# A helical minibinder against an SRPBCC family protein

Our target was an SRPBCC family protein from Rhodobacterales: MRKIGYAAEMQIEKSYRLPFARQRVFTAWVSSETVVAPAIRMFVEPWVGGAYHLFMDDTDAPSMAGTFLEVSEHQSLRYTWEWFGDGHVSEVAVQFTDDGEGTLISLSHGGFHSVESYQAHDLGWDSYVRGVTNILKRQAPK

We started from this minibinder of 65 residues: RRSERERERQRALPLLKLMEFIAKDRGDEEVKEVLKNILSSLAEKFPDDDEVQKEIAKILEKINQ

Modelled complex:
């Protein structure tokens, strides 16, 4: 077994095809208005050093928090991600490319410190993307 | 330390909210097994926390629907 298996074993690599223009998908991903259950509120500052905060309750503390490391408008994102206050920071990288008239999302998420967090996020990404899809369908543009 | 325990609890509650949502959204057996593993780990970390234990029981009930 090669030495590269440790980090790769807790690395989420996923692709999603959405039937919306790349600009719409990117904008939704970084919009404070894109609130996907179980979140009830978002606070998003889509620039390097900006906050990416997700709230699952009415308190002023986010439930999950991140900081943008790279923002290439309509093309790619990279940001830190952690359950707020736990000090175990992971990294998310997302690429948005054209898929005909739609979008191919290529998502990478690694740096997990526990199998439980890895498993929860692996399941959570599918639900999150489904939620974004439903929001974009409801907006019904073009 | 007191603040460390509160940080662990603050992490556990949103994780439980996510697990509850996934349990409602997904019904396949592989997902159910992953959810049960995560819930078991949380139950061991907070054995005396009535709120956490109640939420775990609620989610397990939904998984078995």
């Amino acid at each position: 077994m090669r030495k590269i298996g440790y980090a790769a074993e807790m690395q989420i690599e996923k692709s999603y095809r959405l039937p919306f223009a790349r600009q719409r998908v990117f904008t939704a991903w970084v919009s404070s208005e894109t609130v996907v259950a179980p979140a009830i509120r978002m606070f998003v500052e889509p620039w390097v050093g900006g906050a990416y905060h997700l709230f699952m309750d009415d308190t002023d503390a986010p439930s999950m928090a991140g900081t943008f490391l790279e923002v290439s408008e309509h093309q790619s994102l990279r940001y830190t991600w952690e359950w707020f206050g736990d000090g175990h920071v992971s990294e998310v990288a997302v690429q948005f490319t054209d898929d005909g008239e739609g979008t191919l999302i290529s998502l990478s998420h690694g740096g997990f410190h526990s199998v439980e967090s890895y498993q929860a996020h692996d399941l959570g990404w599918d639900s999150y993307v489904r939620g974004v899809t439903n929001i974009l369908k409801r907006q019904a543009p073009k | 330390r007191r603040s460390e325990r509160e940080r662990e609890r603050q992490r556990a509650l949103p994780l439980l909210k996510l697990m509850e949502f996934i349990a409602k959204d997904r019904g396949d057996e592989e997902v159910k097994e992953v959810l049960k593993n995560i819930l078991s780990s949380l139950a061991e970390k907070f054995p005396d926390d009535d709120e956490v234990q109640k939420e775990i029981a609620k989610i397990l009930e939904k998984i078995n629907q």

On the target, the site combined a helical stretch from E116 to R130, the strand residue W83, and loops carrying A37, P38, M56 and F84 through H88. The binder met it with helix 1, helix 2 and the loop between them.

Every structure here was computed, and every outcome comes from a predicted interface score, with no affinity measured. A script chose mutations in the binder, and each variant was compared with the best design so far, which I will call the template.

## Helix 1 and its partners

We began with F21->Y, which was level with the template by the score. Tyrosine lay against the target's A37, P38 and S127 just as phenylalanine had, and its hydroxyl found no new partner. The starting design remained the template.

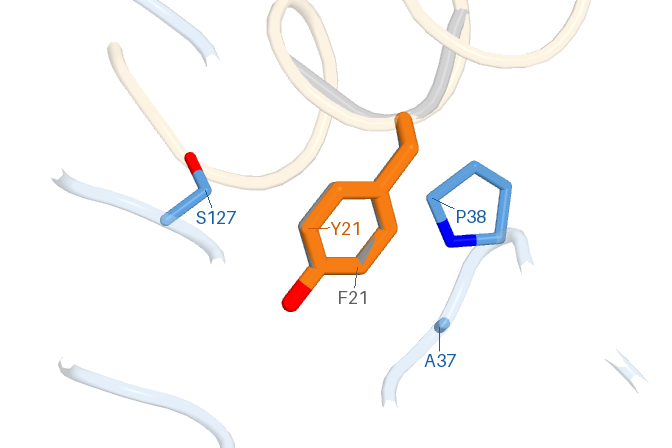
F21->Y beside target A37, P38 and S127, with the old side chain gray, the new one orange and target residues blue, as in all the close-ups. Dashes in these pictures mark polar contacts in a single prediction; a bond that most other predictions lack is treated as absent in the text.

The combination of L15->F, K17->F, F21->L and D25->E underperformed badly in silico. The model could not place this binder reliably. In the template, L15 touched target W83, K17 hydrogen-bonded to the backbone of target M56, and D25 paired with target S127 and R130. Phenylalanine cannot make lysine's side-chain hydrogen bond, but we cannot single out a cause.

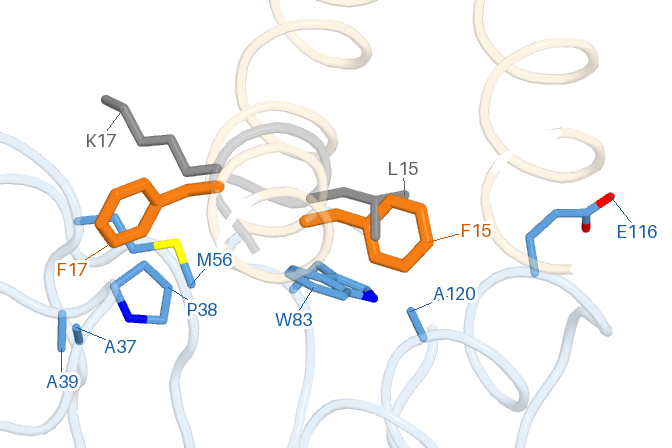
L15->F and K17->F, laid onto the template's pose near target P38, M56, W83 and A120.

Next came R11->A, K17->E, I22->A and D25->T, together far inferior by the score. Again the pose was uncertain. Alanine could not keep R11's salt bridge to target D86, nor threonine D25's to target R130, and shrinking I22 removed carbon that had covered target L123.

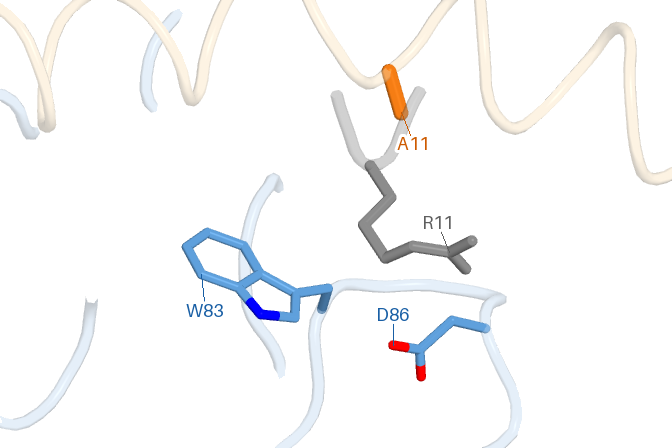
R11->A, laid onto the template's pose beside target W83 and D86.

A variant with R7->L, L15->Y, L18->Y and S41->D was expected to hurt considerably. Both tyrosines found contacts, Y15 with the backbone of target E116 and Y18 with target P38, M56, W83 and G124. But L7 let go of the target's G85 and D86, and binder R11 lost its salt bridge. On helix 2, a serine hydrogen bond to target E116 gave way to a like charge, and that repulsion probably added to the cost.

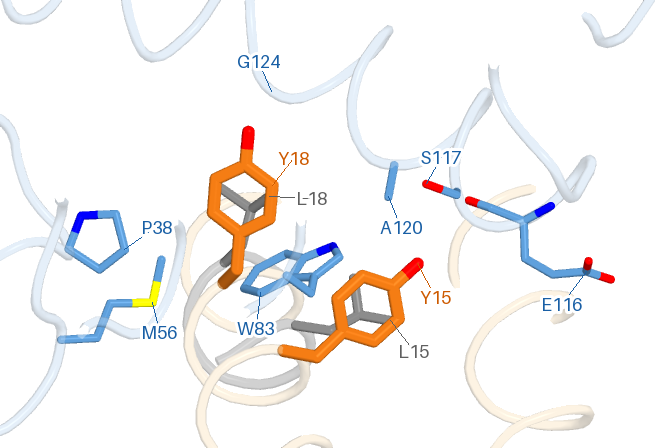
L18->Y and L15->Y among target P38, M56, W83, E116 and A120.

With L15->I and K17->H, the design underperformed in silico. Position 15 moved from target W83 to E116 and S117, while H17 touched target F84 and gave up the hydrogen bond to M56. Binder K45 also reached target E116. These exchanges do not clearly explain the drop.

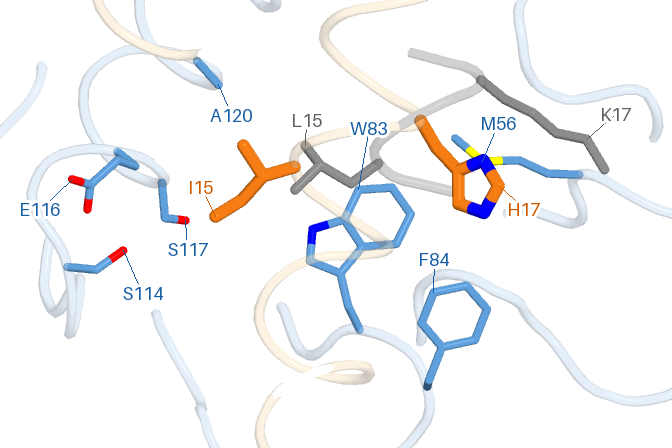
L15->I and K17->H near target M56, W83, F84, E116 and S117.

## The two helices and their connecting loop

Then R7->T, R11->K, V31->F and S41->K gave a variant that was much inferior by the score. No dependable pose emerged. Both arginines had lain against target D86, V31 against L123 and S41 against E116. Lysines near acidic residues look sensible on paper, but they were not enough in this combination.

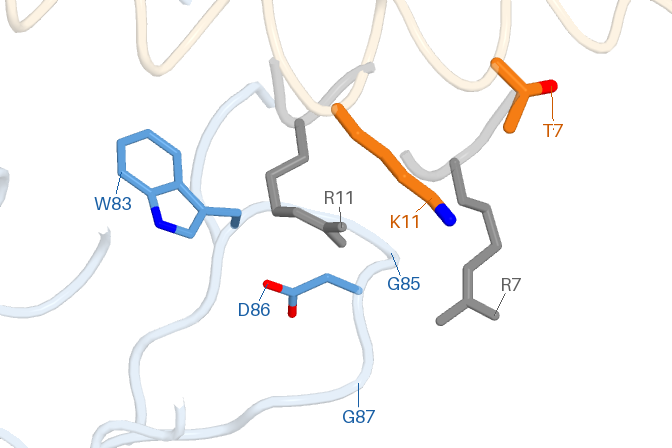
R11->K and R7->T, laid onto the template's pose by target W83, G85 and D86.

Pairing L15->A with R26->Y was expected to hurt a great deal. Alanine shortened the side chain that had reached target W83, and tyrosine removed the charge that had paired with target D126. With the placement in doubt, we cannot say what either new residue touched.

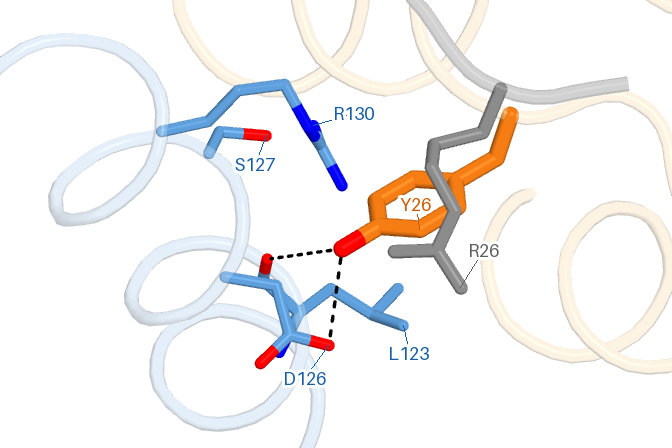
R26->Y near target L123, D126, S127 and R130.

Two tryptophans, F21->W and I38->W, underperformed the template in silico. W21 gained a hydrogen bond to the backbone of target A37 but left S127. W38 traded target Q119 and A120 for E116, while its helix 2 neighbors V34 and S41 lost their hold on target L123 and E116. That suggests the large ring kept helix 2 from seating closely.

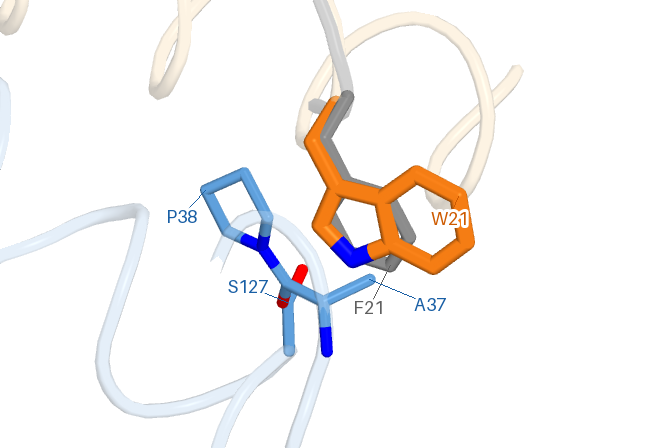
F21->W beside target A37, P38 and S127.

The variant carrying L15->F and I22->K was far inferior by the score. Its binding mode was unresolved. I22 had rested on target L123, where a charged lysine would seem a poor partner, though the extra bulk at position 15, by target W83, may also have mattered.

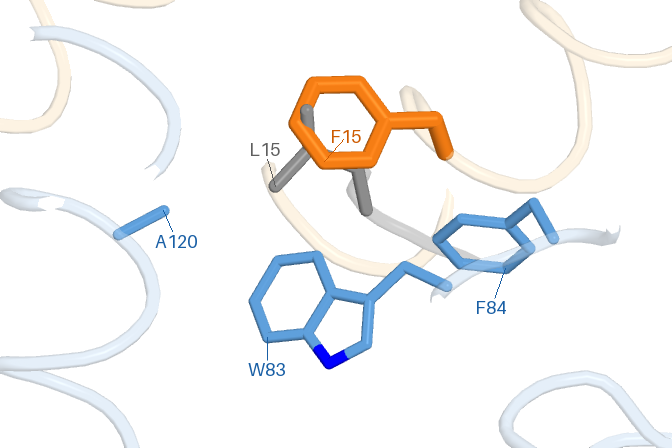
L15->F near target W83, F84 and A120.

Two amides, L15->N and K17->Q, underperformed heavily in silico. Here too the model settled on no reliable pose. Asparagine offered a polar group where leucine had met the ring of target W83, and glutamine removed the charge and some of the reach of the lysine by target M56.

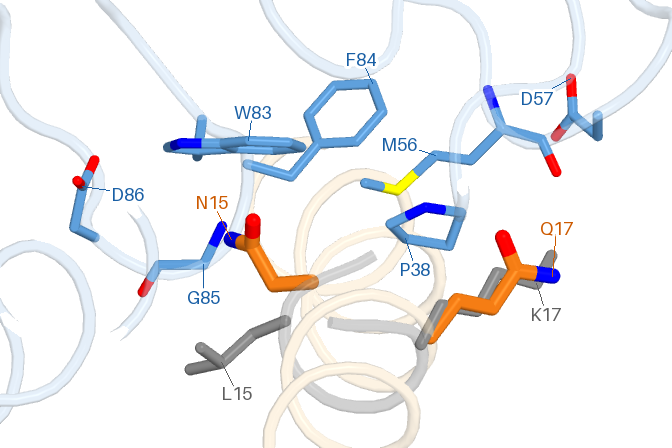
L15->N and K17->Q near target M56, D57, W83 and F84.

Taken together, R11->H, L15->Y, K17->D and D25->T were expected to hurt severely. They altered the partners of target D86, W83, M56 and R130 at once, including both salt bridges on helix 1. No trustworthy complex resulted, so we learned little about any one mutation.

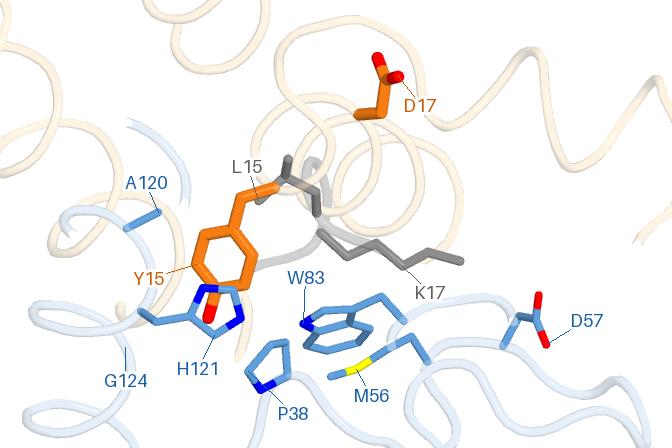
L15->Y and K17->D near target M56, D57, W83 and A120.

For R11->T, I22->A, R26->F and I56->V, the result was greatly inferior by the score. T11 kept target W83 but lost the salt bridge to D86. A22 no longer reached target L123, and F26 gave up target D126 without finding a stable replacement. Binder position 56, in helix 3, stayed off the interface. The losses on helix 1 and the loop plausibly added up.

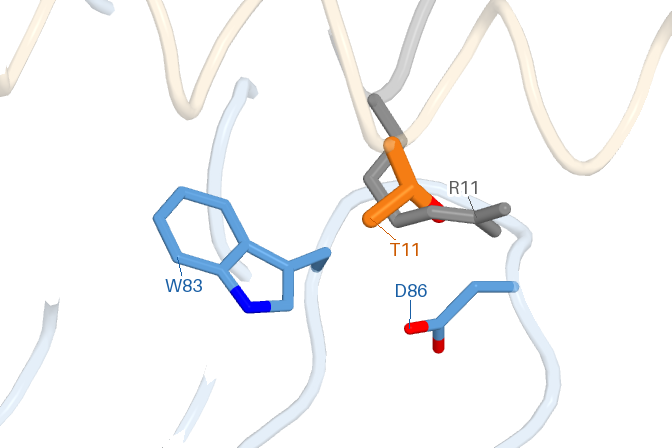
R11->T beside target W83 and D86.

On helix 2, L35->K with I38->N underperformed by a wide margin in silico. The binder could not be positioned with confidence. L35 had leaned on target L123, and I38 on target Q119 and A120, so making both polar probably weakened this hydrophobic face, and perhaps the binder's own fold.

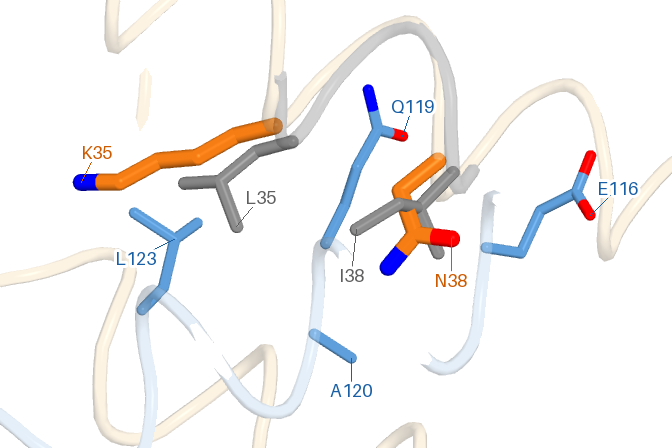
I38->N and L35->K, laid onto the template's pose near target E116, Q119, A120 and L123.

## The surface around target W83

Combining L15->A and L35->Q was inferior by the score. The binder shifted, carrying position 15 from target W83 to E116 and S117, and Q35 only grazed target L123. Binder K17 and L18 picked up target F84 and H121, but R11 lost W83 and its D86 salt bridge, and K17 lost its M56 hydrogen bond. The new contacts apparently did not compensate.

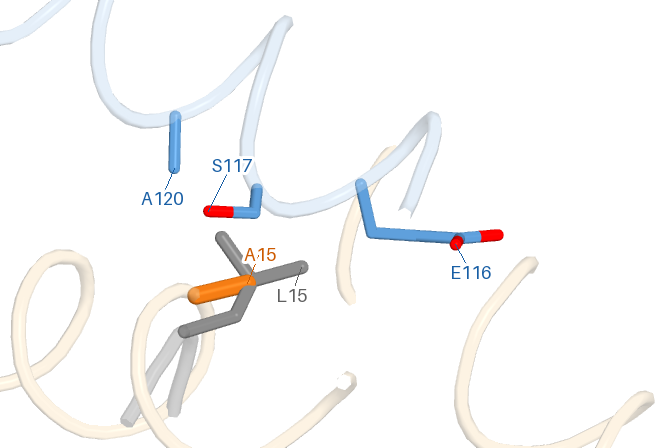
L15->A near target E116, S117 and A120, with the old binder laid onto the new pose.

The single mutation P14->G outperformed the template in silico. Proline had pressed against target M56, S63 and W83, whereas glycine hardly brushed M56 and W83. Binder L15 gained target S117 and I22 gained G124, although K17 lost its hydrogen bond and M19 left target A120. Proline lacks the backbone NH that a helix needs, so removing it may have let helix 1 settle differently, or simply made room. This variant became the template.

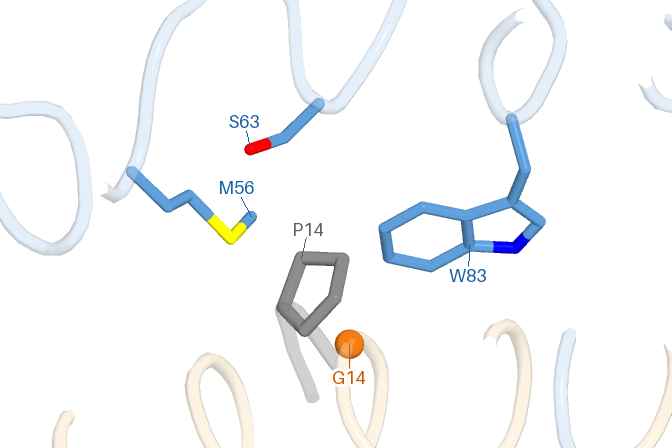
P14->G beside target M56, S63 and W83.

## Target P38 and the helix around A120

On that background, F21->L with I38->V was expected to hurt. L21 kept target A37 and S127 but lost P38, and V38 kept target E116 and Q119 but lost A120. Each smaller side chain seems to have fallen short of one partner.

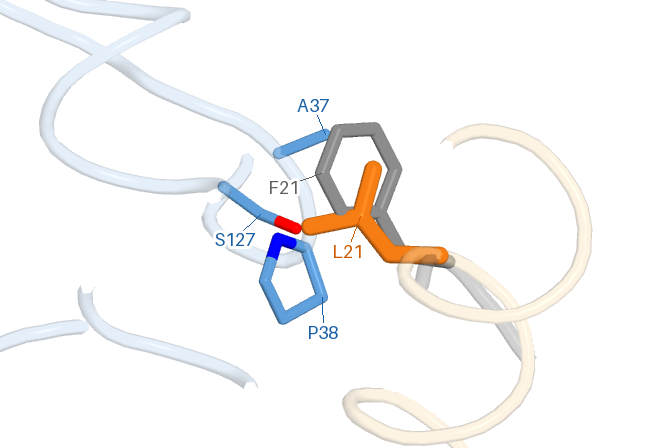
F21->L beside target A37, P38 and S127.

The set I22->A, V31->T, I38->V and S40->N underperformed in silico. A22 lost target G124 and scarcely met L123, and V38 again missed target A120. T31 still touched target L123, while position 40 stayed out of contact. Binder L15 and L18 also came away from target W83 and A120, respectively. Thinner hydrophobic packing is the likely explanation.

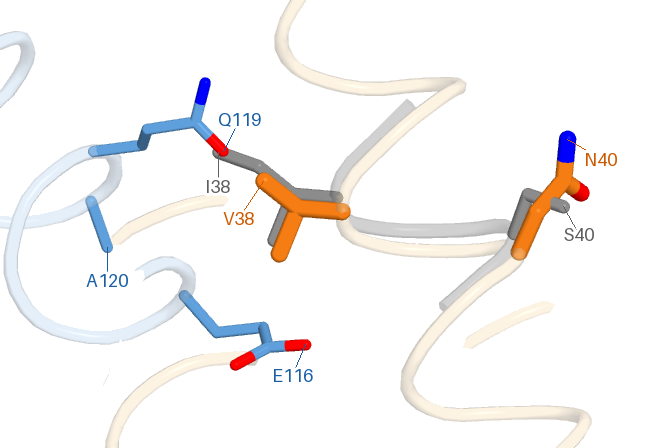
I38->V and S40->N, shown with target E116, Q119 and A120.

## Around the acidic residues D86, E116 and D126

Together, R11->H and K45->M were superior by the score. Both mutations gave up salt bridges that the template had, to target D86 and E116 respectively. But H11 hydrogen-bonded to target D86 and S117 and nestled against H88 and H113, while M45 still touched E116. Binder M19 regained target A120, and L15 left W83.

The compact imidazole, able to donate and accept hydrogen bonds, may have suited this polar recess, though it was never tested alone. We had seen it in a poorly scoring variant, with different companions and P14 still present. Both mutations went into the template.

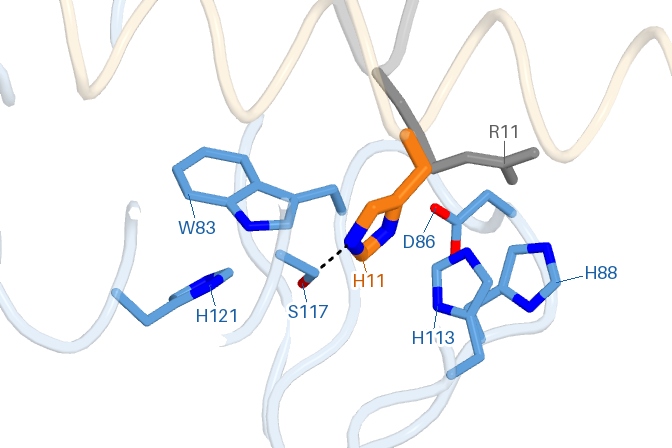
R11->H among target W83, D86, H88, H113, S117 and H121.

A variant with Q10->I, F21->Q, R26->F and M45->K outperformed that template in silico. I10 kept target F84 and added D86. Q21 held target A37 and P38 while leaving S127. R26 had paired with target D126 but sat near the like charge of R130, whereas F26 lay across D126, S127 and R130. K45 restored the salt bridge to target E116.

Relief of repulsion and broader packing may both have contributed, but the credit belongs to the group. Remember that F26 had found no lasting contact when it came with A22 on the starting template. All these mutations were carried forward.

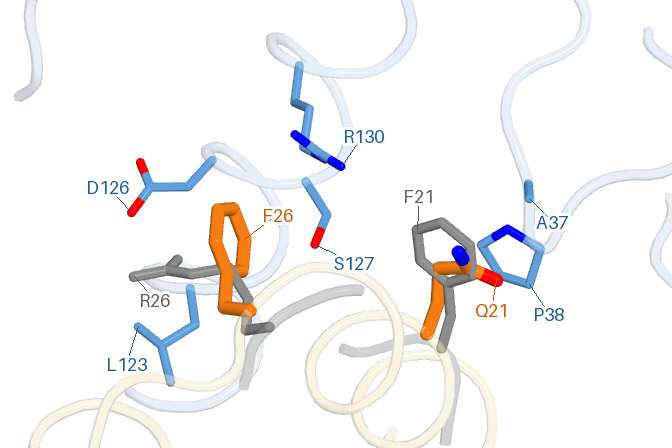
R26->F and F21->Q near target A37, P38, D126, S127 and R130.

## What this target asks of a binder

That variant was the best overall, far superior to the start by the score, with a confidently predicted interface. It carried Q10->I, R11->H, P14->G, F21->Q and R26->F: RRSERERERIHALGLLKLMEQIAKDFGDEEVKEVLKNILSSLAEKFPDDDEVQKEIAKILEKINQ

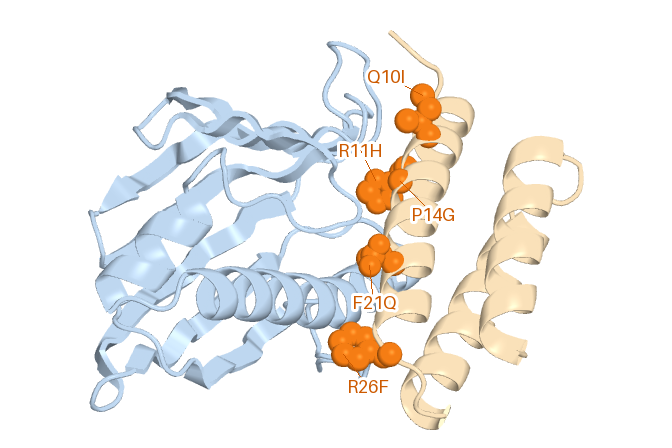
The whole final complex, with the target pale blue, the binder pale orange and side chains that differ from the start as orange spheres.

The predictions favored a hydrophobic center, with binder L15, L18, M19, I22, V31, V34 and I38 covering target W83 and the helix around A120 and L123. Variants that shrank I22 or I38, or made them polar, scored worse, as did all that changed L15, although other mutations always came along. Glycine was preferred to proline at position 14, the one gain traced to a single mutation.

Around that center, the predictions favored matching each edge locally. On the binder, that meant isoleucine at 10 against target F84, histidine at 11 between target D86 and S117, lysine at 17 by target M56, and aspartate at 25 bonding to target S127. Position 21 could be aromatic or glutamine, reaching target A37 and P38 either way. With I22 in place, phenylalanine at 26 covered target D126 through R130, while binder S41 and K45 gave target E116 a hydrogen bond and a countercharge.

The predictions argued for avoiding an acid next to target E116, a bulky ring at binder position 38, and several simultaneous losses of packing or polar partners. Whether any of these designs really binds remains unknown.